Nanobody designs against a Gemmataceae holo-[acyl-carrier-protein] synthase

The target was holo-[acyl-carrier-protein] synthase from Gemmataceae, an enzyme that attaches a phosphopantetheine arm to acyl carrier protein.

Target sequence: MIVGIGTQVLECARVRKLIDRHGEAFLRRVYTDREIGRCNADPRTTEAFAAVWAAKDAVFRALGSPWRRGMDWTDVEIGAGNAVAVAGATADRMTAKGASRVMVTTAFCRAFATATGIALADRAG

Starting nanobody (VHH): QVQLVESGGGLVQAGDSLRLSCAASGRTSSIYNMAWFRQAPGKEREFVAAINWSLDLTYYADSVRGRFTISKDNAKNTVNLRMNSLKSEDTAIYYCAAATELILDDVPRPELFDYWGQGTQVTVSS

The predicted pose of the binder on its target:
């Protein structure tokens, strides 16, 4: 059963500017080490970073609100195949919402990256 | 909603320093960006400096880079603008603004901000 849905769209050119101007300060604020490594290995590096960030925010939104002050972007880690891992206070929000897992799908072109997150409850009986 | 109150303005001499503060209240957890804009008589409101709370990044207009510093106090929901080496061209009403959506622009336009303070006057005489 779907218990939440969220979406996000990010402009790749703006993400490129952030990377170019702020480097590690920006990357470490938003991404885990594994995400940085995977995105840097992608031939469309900027688009990969944008897609991962959009996915993280889509997950937050699916769990009830966009990122807000007090939340940590790295509570959500997007792995290979868009696998979603949730930790910290965000895992508590997931439990409170009754969600047992969150799924995300992404797409990008040179201009934009998009993501849709879906929070799911088990139908166990 | 969000309310913003500026303080710290006044009359100073060229070369002096001032520190402006902006205290936010209300639904402050929804704030992504806070910024300072200024407006001199007969001119359009112009960007001065901004801070992105979600990314912990700061931005400056070219005219103030190196002279002004924006900083935040998360515990007090306050953003400060330290203005050093003030010039007569810095004379303006300074406005604090807050946005509840993520802004990635380096020089954000005023229409991207949802909440505004009443402004505080800074006058630099020479």
């Amino acid at each position: 059963m779907i218990v939440g849905i969220g979406t996000q769209v990010l402009e790749c050119a703006r993400v490129r500017k952030l990377i170019d101007r702020h480097g590690e300060a920006f990357l470490r604020r938003v991404y885990t080490d594994r995400e940085i490594g995977r995105c840097n290995a992608d031939p469309r590096t900027t688009e990969a970073f944008a897609a991962v960030w959009a996915a993280k925010d889509a997950v937050f939104r699916a769990l009830g609100s966009p990122w807000r002050r007090g939340m940590d972007w790295t509570d959500v880690e997007i792995g290979a195949g868009n696998a979603v891992a949730v930790a910290g206070a965000t895992a508590d929000r997931m439990t409170a919402k009754g969600a047992s897992r969150v799924m995300v799908t992404t797409a990008f072109c040179r201009a934009f990256a998009t993501a849709t997150g879906i929070a799911l409850a088990d139908r166990a009986g | 909603q969000v309310q913003l109150v500026e303080s710290g303005g006044g009359l100073v001499q060229a070369g002096d320093s001032l520190r402006l503060s902006c205290a936010a209240s209300g639904r402050t957890s929804s704030i992504y960006n806070m910024a300072w804009f200024r407006q001199a008589p007969g001119k359009e409101r112009e960007f001065v400096a901004a801070i992105n709370w979600s990314l912990d990044l700061t931005y400056y207009a070219d005219s103030v880079r190196g002279r002004f510093t924006i900083s935040k106090d998360n515990a007090k929901n306050t953003v400060n603008l330290r203005m050093n080496s003030l010039k007569s061209e810095d004379t303006a009403i300074y406005y604090c603004a807050a946005a509840t959506e993520l802004i990635l622009d380096d020089v954000p336009r005023p229409e991207l901000f949802d909440y505004w303070g009443q402004g505080t006057q800074v006058t630099v005489s020479s």

Residues were numbered sequentially along each chain, not by an antibody scheme. The target site combined a helical surface, bearing Arg14, Leu18, Arg21, His22, Phe26, Arg29, Trp53 and Trp73, with a loop running from Pro66 to Arg69. It was rich in arginines and aromatic rings. At the start, the nanobody's CDR1 met the loop, CDR2 lay against the helices, and CDR3 reached target Trp53, Arg14 and Arg21.

All structures and binding outcomes here were computed, with no measurements behind them. Each design was built on and compared with the template, the best sequence up to that point.

Design 1. S54N scored far below the template. In CDR2, Ser54 had packed against target Trp67 and Trp73 while its backbone hydrogen-bonded to target Arg29 and Trp73. With asparagine, no reliable binding mode emerged. The larger amide may not have fitted where the backbone approached the target so closely.

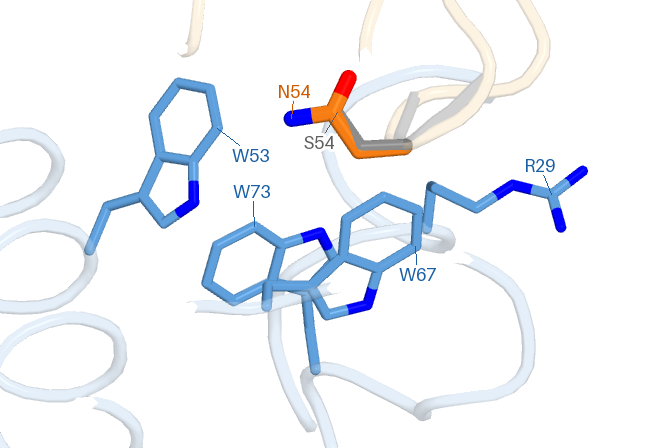
S54N beside target Arg29, Trp53, Trp67 and Trp73, with the old side chain in gray, the new one in orange and target residues in blue. Each close-up shows one of several predicted models, with close polar atoms joined by dashes; the text goes by what most predictions agree on, which may be fewer bonds.

Design 2. F113Y gave a predicted gain and became the template. Neither ring at this CDR3 position made lasting contact with the target, so the contacts did not explain the result. The added hydroxyl might have helped to hold the loop's shape.

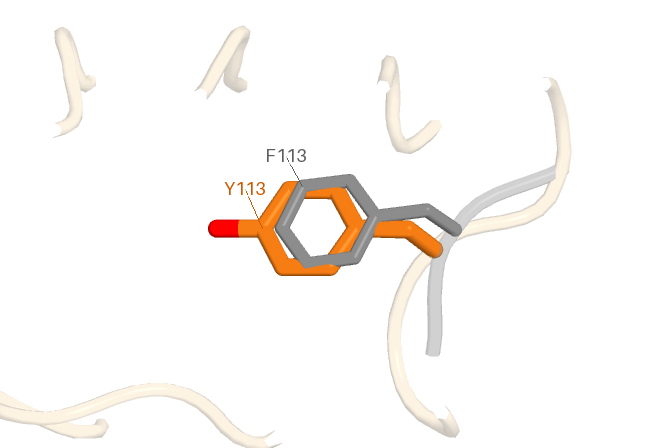
F113Y, with no target residue near enough to be drawn.

Design 3. T28P+I31S+L102F ranked much lower, and the complex could not be modelled with confidence. In CDR1, Thr28 had hydrogen-bonded through its backbone to target Arg69, which Ile31 only grazed. Leu102 in CDR3 had rested on target Trp53. Proline restricts the backbone and phenylalanine needs more room than leucine, but no single swap could be blamed.

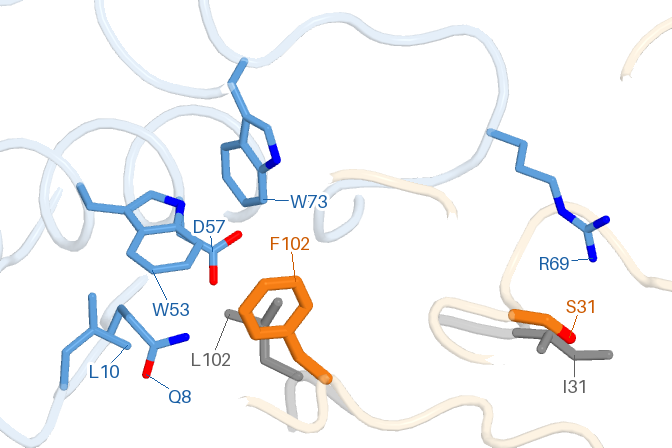
L102F and I31S with target Gln8, Leu10, Trp53, Asp57, Arg69 and Trp73.

Design 4. L57F lowered the predicted affinity. Leu57 in CDR2 had packed on target His22, and phenylalanine extended this to Ala25 and Phe26. Elsewhere, however, binder Ser54, Asp56 and Asp105 lost their packing against target Trp73, Arg29 and Arg14, respectively. The bulkier ring seemed to gain local contact by unsettling the wider fit.

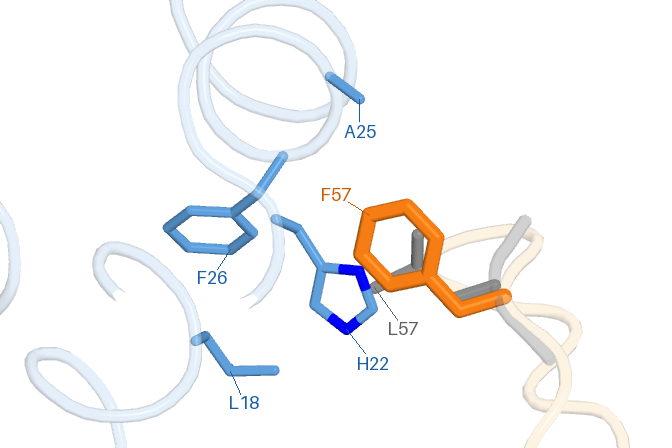
L57F with target Leu18, His22, Ala25 and Phe26.

Design 5. D105E scored about level with the template and was not kept. Both acids at this CDR3 position packed against target Arg14 and formed a salt bridge with it. The flexible arginine apparently accommodated either length.

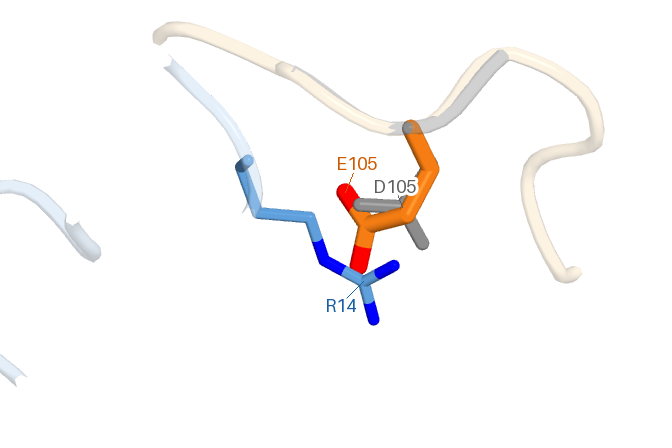
D105E with target Arg14.

Design 6. L104I was predicted to destabilize the complex. Both isomers in CDR3 packed on target Arg14, Leu18 and Trp53, so the contacts offered no explanation. Isoleucine branches nearer the backbone and may have suited the loop or the patch less well.

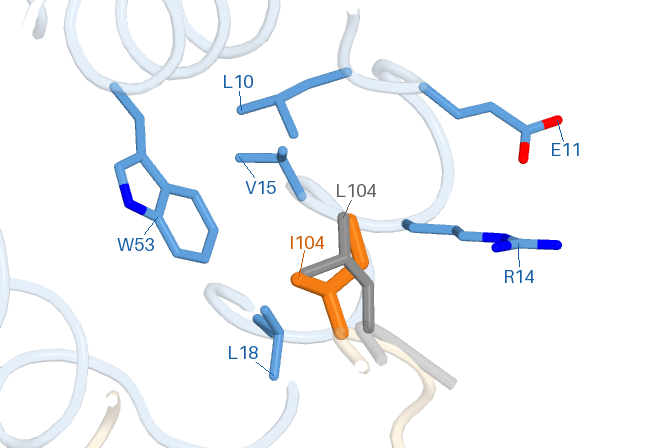
L104I with target Leu10, Glu11, Arg14, Val15, Leu18 and Trp53.

Design 7. T28D+L102S+D105W ranked lower. Asp28 lacked the backbone bond that Thr28 had made to target Arg69. Ser102 gave up the packing on target Trp53 and merely brushed Asp57, Arg61, Pro66, Trp67 and Trp73. Trp105 still lay against target Arg14 but could not form a salt bridge, and binder Leu104 slipped off Arg14 and Leu18. Any of these losses could have contributed.

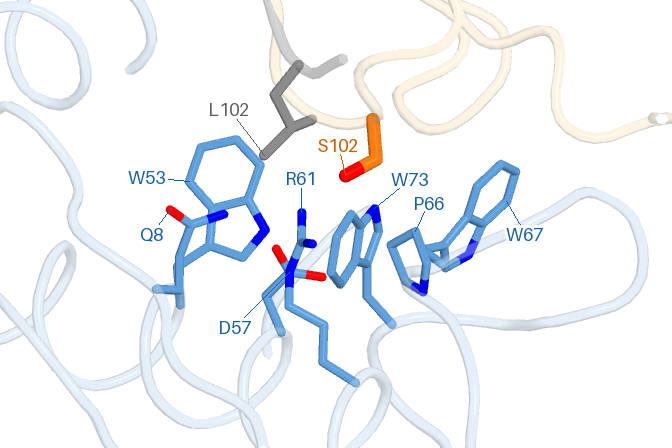
L102S with target Gln8, Trp53, Asp57, Arg61, Pro66, Trp67 and Trp73.

Design 8. R27V left the predicted affinity essentially unchanged, and the template stood. Arg27 in CDR1 had been close to the like charge of target Arg68, whereas valine made no persistent contact. Any repulsion had probably been too weak to matter.

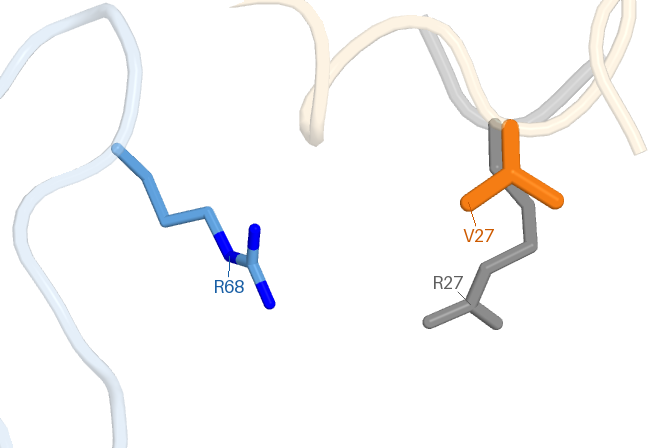
R27V with target Arg68.

Design 9. L102I brought a large predicted loss. Leu102 had packed on target Trp53, but with isoleucine the nanobody had no dependable placement. Since size and hydrophobicity were preserved, the position appeared to need leucine's particular shape.

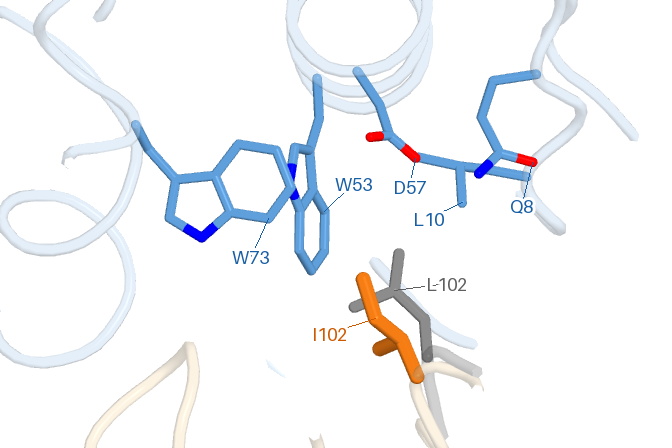
L102I with target Gln8, Leu10, Trp53, Asp57 and Trp73.

Design 10. I31K+Y32G+S54G scored far below the template and yielded no convincing complex. Ile31 had lightly touched target Arg69, Tyr32 had packed on target Trp67 and hydrogen-bonded to its backbone, and Ser54 had sat against target Trp67 and Trp73. The glycines removed side chains facing these tryptophans, and lysine added positive charge near an arginine. Their separate effects could not be resolved.

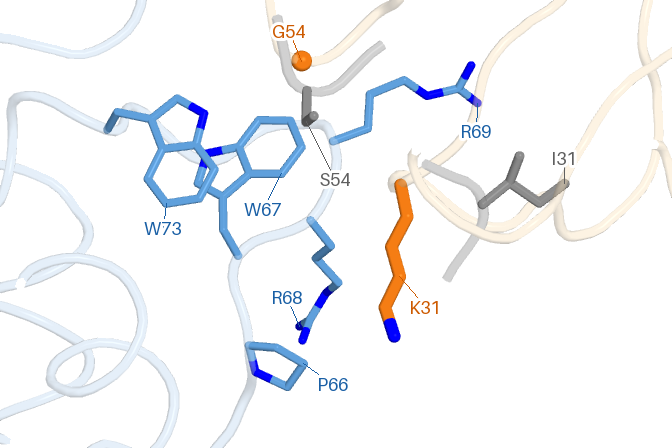
S54G and I31K with target Pro66, Trp67, Arg68, Arg69 and Trp73.

Design 11. For T28D+L102R+D105E, predicted affinity was much lower. Asp28 again lacked the bond to target Arg69. Arg102 traded packing on target Trp53 for a salt bridge to Asp57, close to the like charge of Arg61. Glu105 kept its bridge to target Arg14 but approached Glu11, and binder Trp53 gained packing on target Trp67. Because D105E alone had been neutral, the other swaps were the likelier causes.

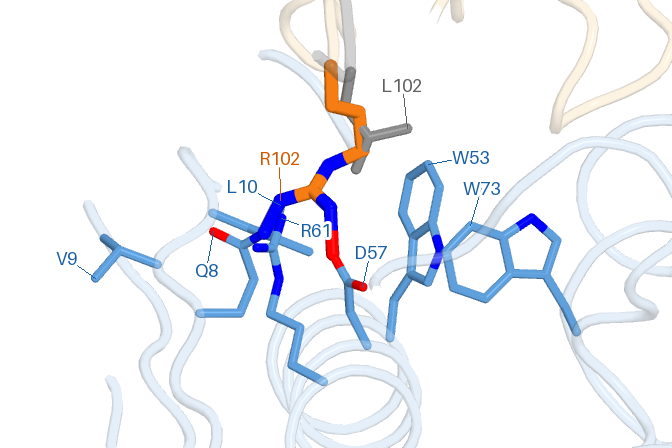
L102R with target Gln8, Val9, Leu10, Trp53, Asp57, Arg61 and Trp73.

Design 12. Y59E ranked higher and was carried forward. Tyr59 in CDR2 had only skimmed target Leu18 and His22. Glutamate formed a salt bridge with target Arg21 and a hydrogen bond with His22, which plausibly outweighed the loss of binder Ser54's packing on target Trp73.

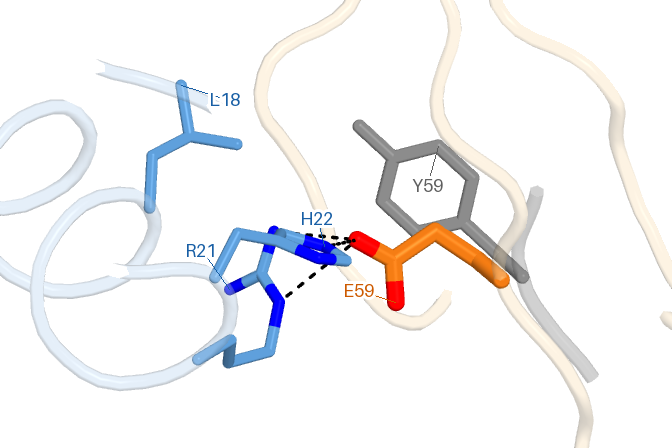
Y59E with target Leu18, Arg21 and His22.

Design 13. S29F+N52S+L112E was predicted to stabilize the complex and became the template. Phe29 in CDR1 preserved the main-chain hydrogen bond to target Arg69 and added packing on Arg68, whose flat guanidinium group can suit an aromatic ring. Position 52 in CDR2 had no stable target contact before or after. In CDR3, Glu112 just reached target Arg14, which Leu112 had not. Phe29 made the most visible change, but its share of the gain was not isolated.

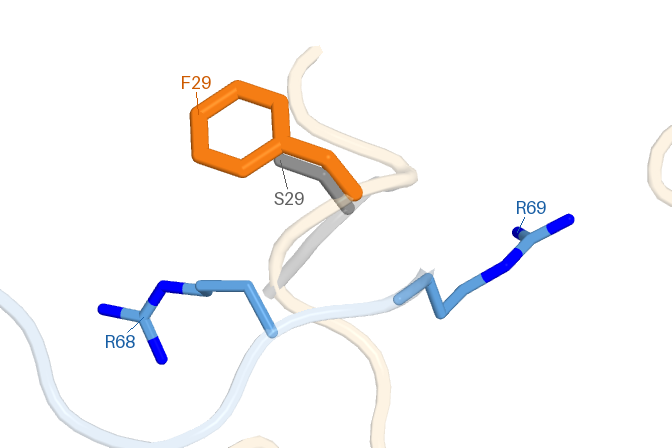
S29F with target Arg68 and Arg69.

Design 14. T28D on its own produced a large predicted loss. The backbone bonds from binder positions 28 and 29 to target Arg69 disappeared, as did Ser30's packing on Arg68 and Leu104's backbone bond to Arg21. In the shifted pose, binder Tyr32 gained packing on target Pro66 and Trp73, and binder Trp53 on Trp67. Despite the nearby arginines, aspartate found no steady partner. Threonine may have supported the CDR1 shape that presented its backbone to the target.

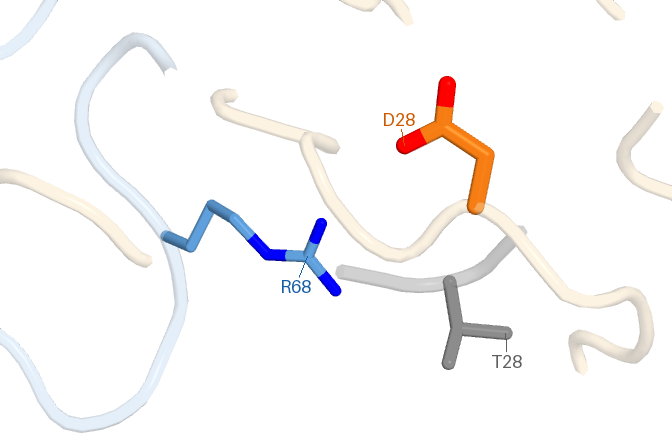
T28D with target Arg68, the old binder superimposed on the new pose.

Design 15. D105P scored below the template. Proline lost both the packing and the salt bridge with target Arg14. Binder Asp106 took over the bridge and packed on target Lys17, while Leu104's backbone bond moved from Arg21 to Arg14. Asp106 also stopped packing on Arg21, and binder Ser30 left Arg68. This rearrangement apparently could not replace an acid at position 105, though proline's rigidity may also have counted.

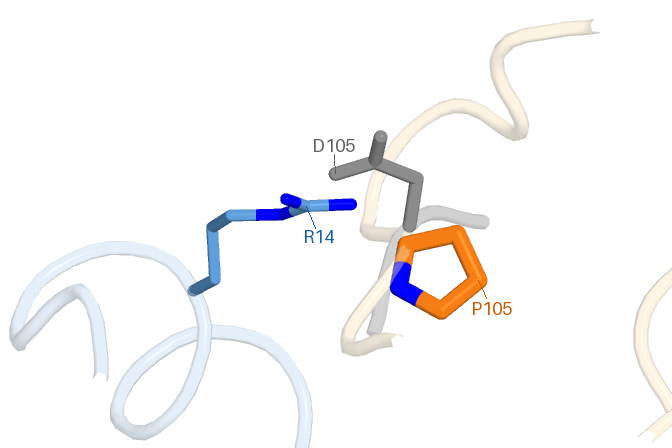
D105P with target Arg14.

Design 16. With E59Y, predicted affinity fell. The restored tyrosine packed on target His22 but lost glutamate's hydrogen bond to it, along with the packing and salt bridge to Arg21. Binder Asp106 bridged to Arg21 instead, and Leu104 lost its backbone bond to that residue. The reversal supported the reading of design 12.

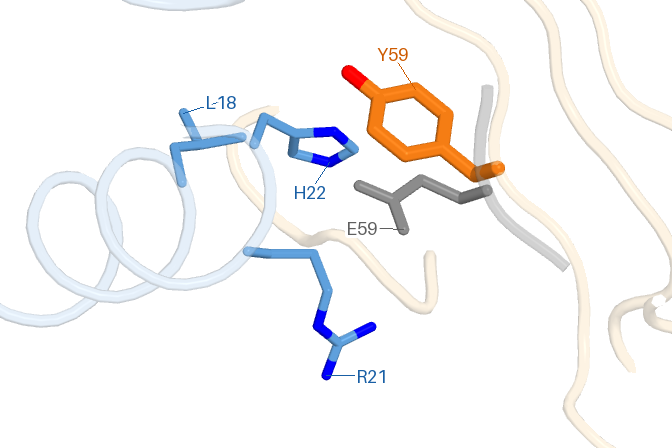
E59Y with target Leu18, Arg21 and His22.

Design 17. E112K ranked about the same as the template, so glutamate stayed. Its faint contact with target Arg14 vanished with lysine. Tolerance of the opposite charge suggested that this contact had added little in design 13.

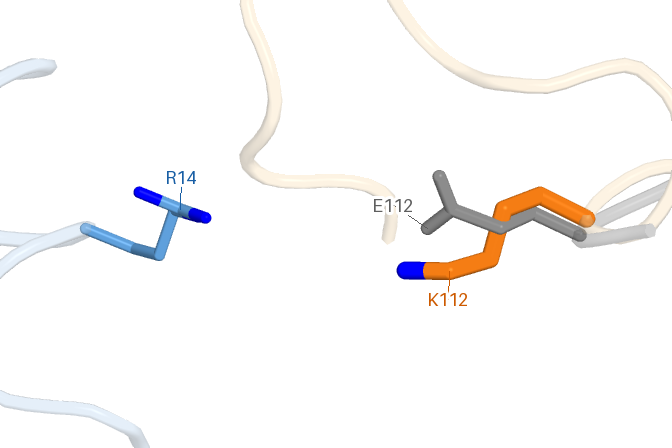
E112K with target Arg14.

The best overall was design 13, which carried S29F+N52S+Y59E+L112E+F113Y. It ranked far above the starting nanobody, with a confidently predicted interface.

Final sequence: QVQLVESGGGLVQAGDSLRLSCAASGRTFSIYNMAWFRQAPGKEREFVAAISWSLDLTEYADSVRGRFTISKDNAKNTVNLRMNSLKSEDTAIYYCAAATELILDDVPRPEEYDYWGQGTQVTVSS

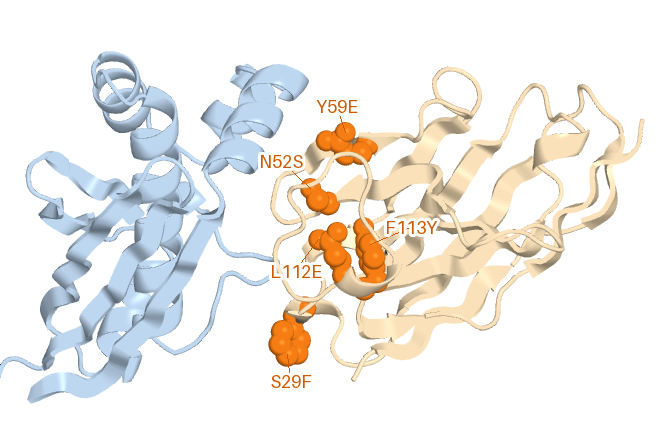
The final complex, with the target in pale blue, the binder in pale orange and side chains that differ from the start as orange spheres.

For this target, the predictions favored a closely fitted hydrophobic center bordered by well-placed acids. In the center, binder positions 102 and 104 preferred leucine against target Trp53, position 57 preferred leucine to phenylalanine beside His22, and position 54 preferred serine by Trp67 and Trp73. At the border, the predictions favored glutamate at 59 for target Arg21 and His22, and either acid at 105 for Arg14. Along the target loop, they favored Thr28, with the CDR1 backbone bonded to Arg69.

Binder Phe29 on target Arg68 and Tyr32 on Trp67 also belonged to the modelled interface, though neither was tested alone. Leu55 on the hydrophobic patch and Glu101 paired with Arg61 were never varied. Tyr113 was favored without any steady contact, while positions 27 and 112 tolerated the changes of charge tried. The predictions argued against extra bulk at 54 or 57, isoleucine at 102 or 104, proline at 105 and aspartate at 28, where a basic neighborhood was not enough to make an acid useful.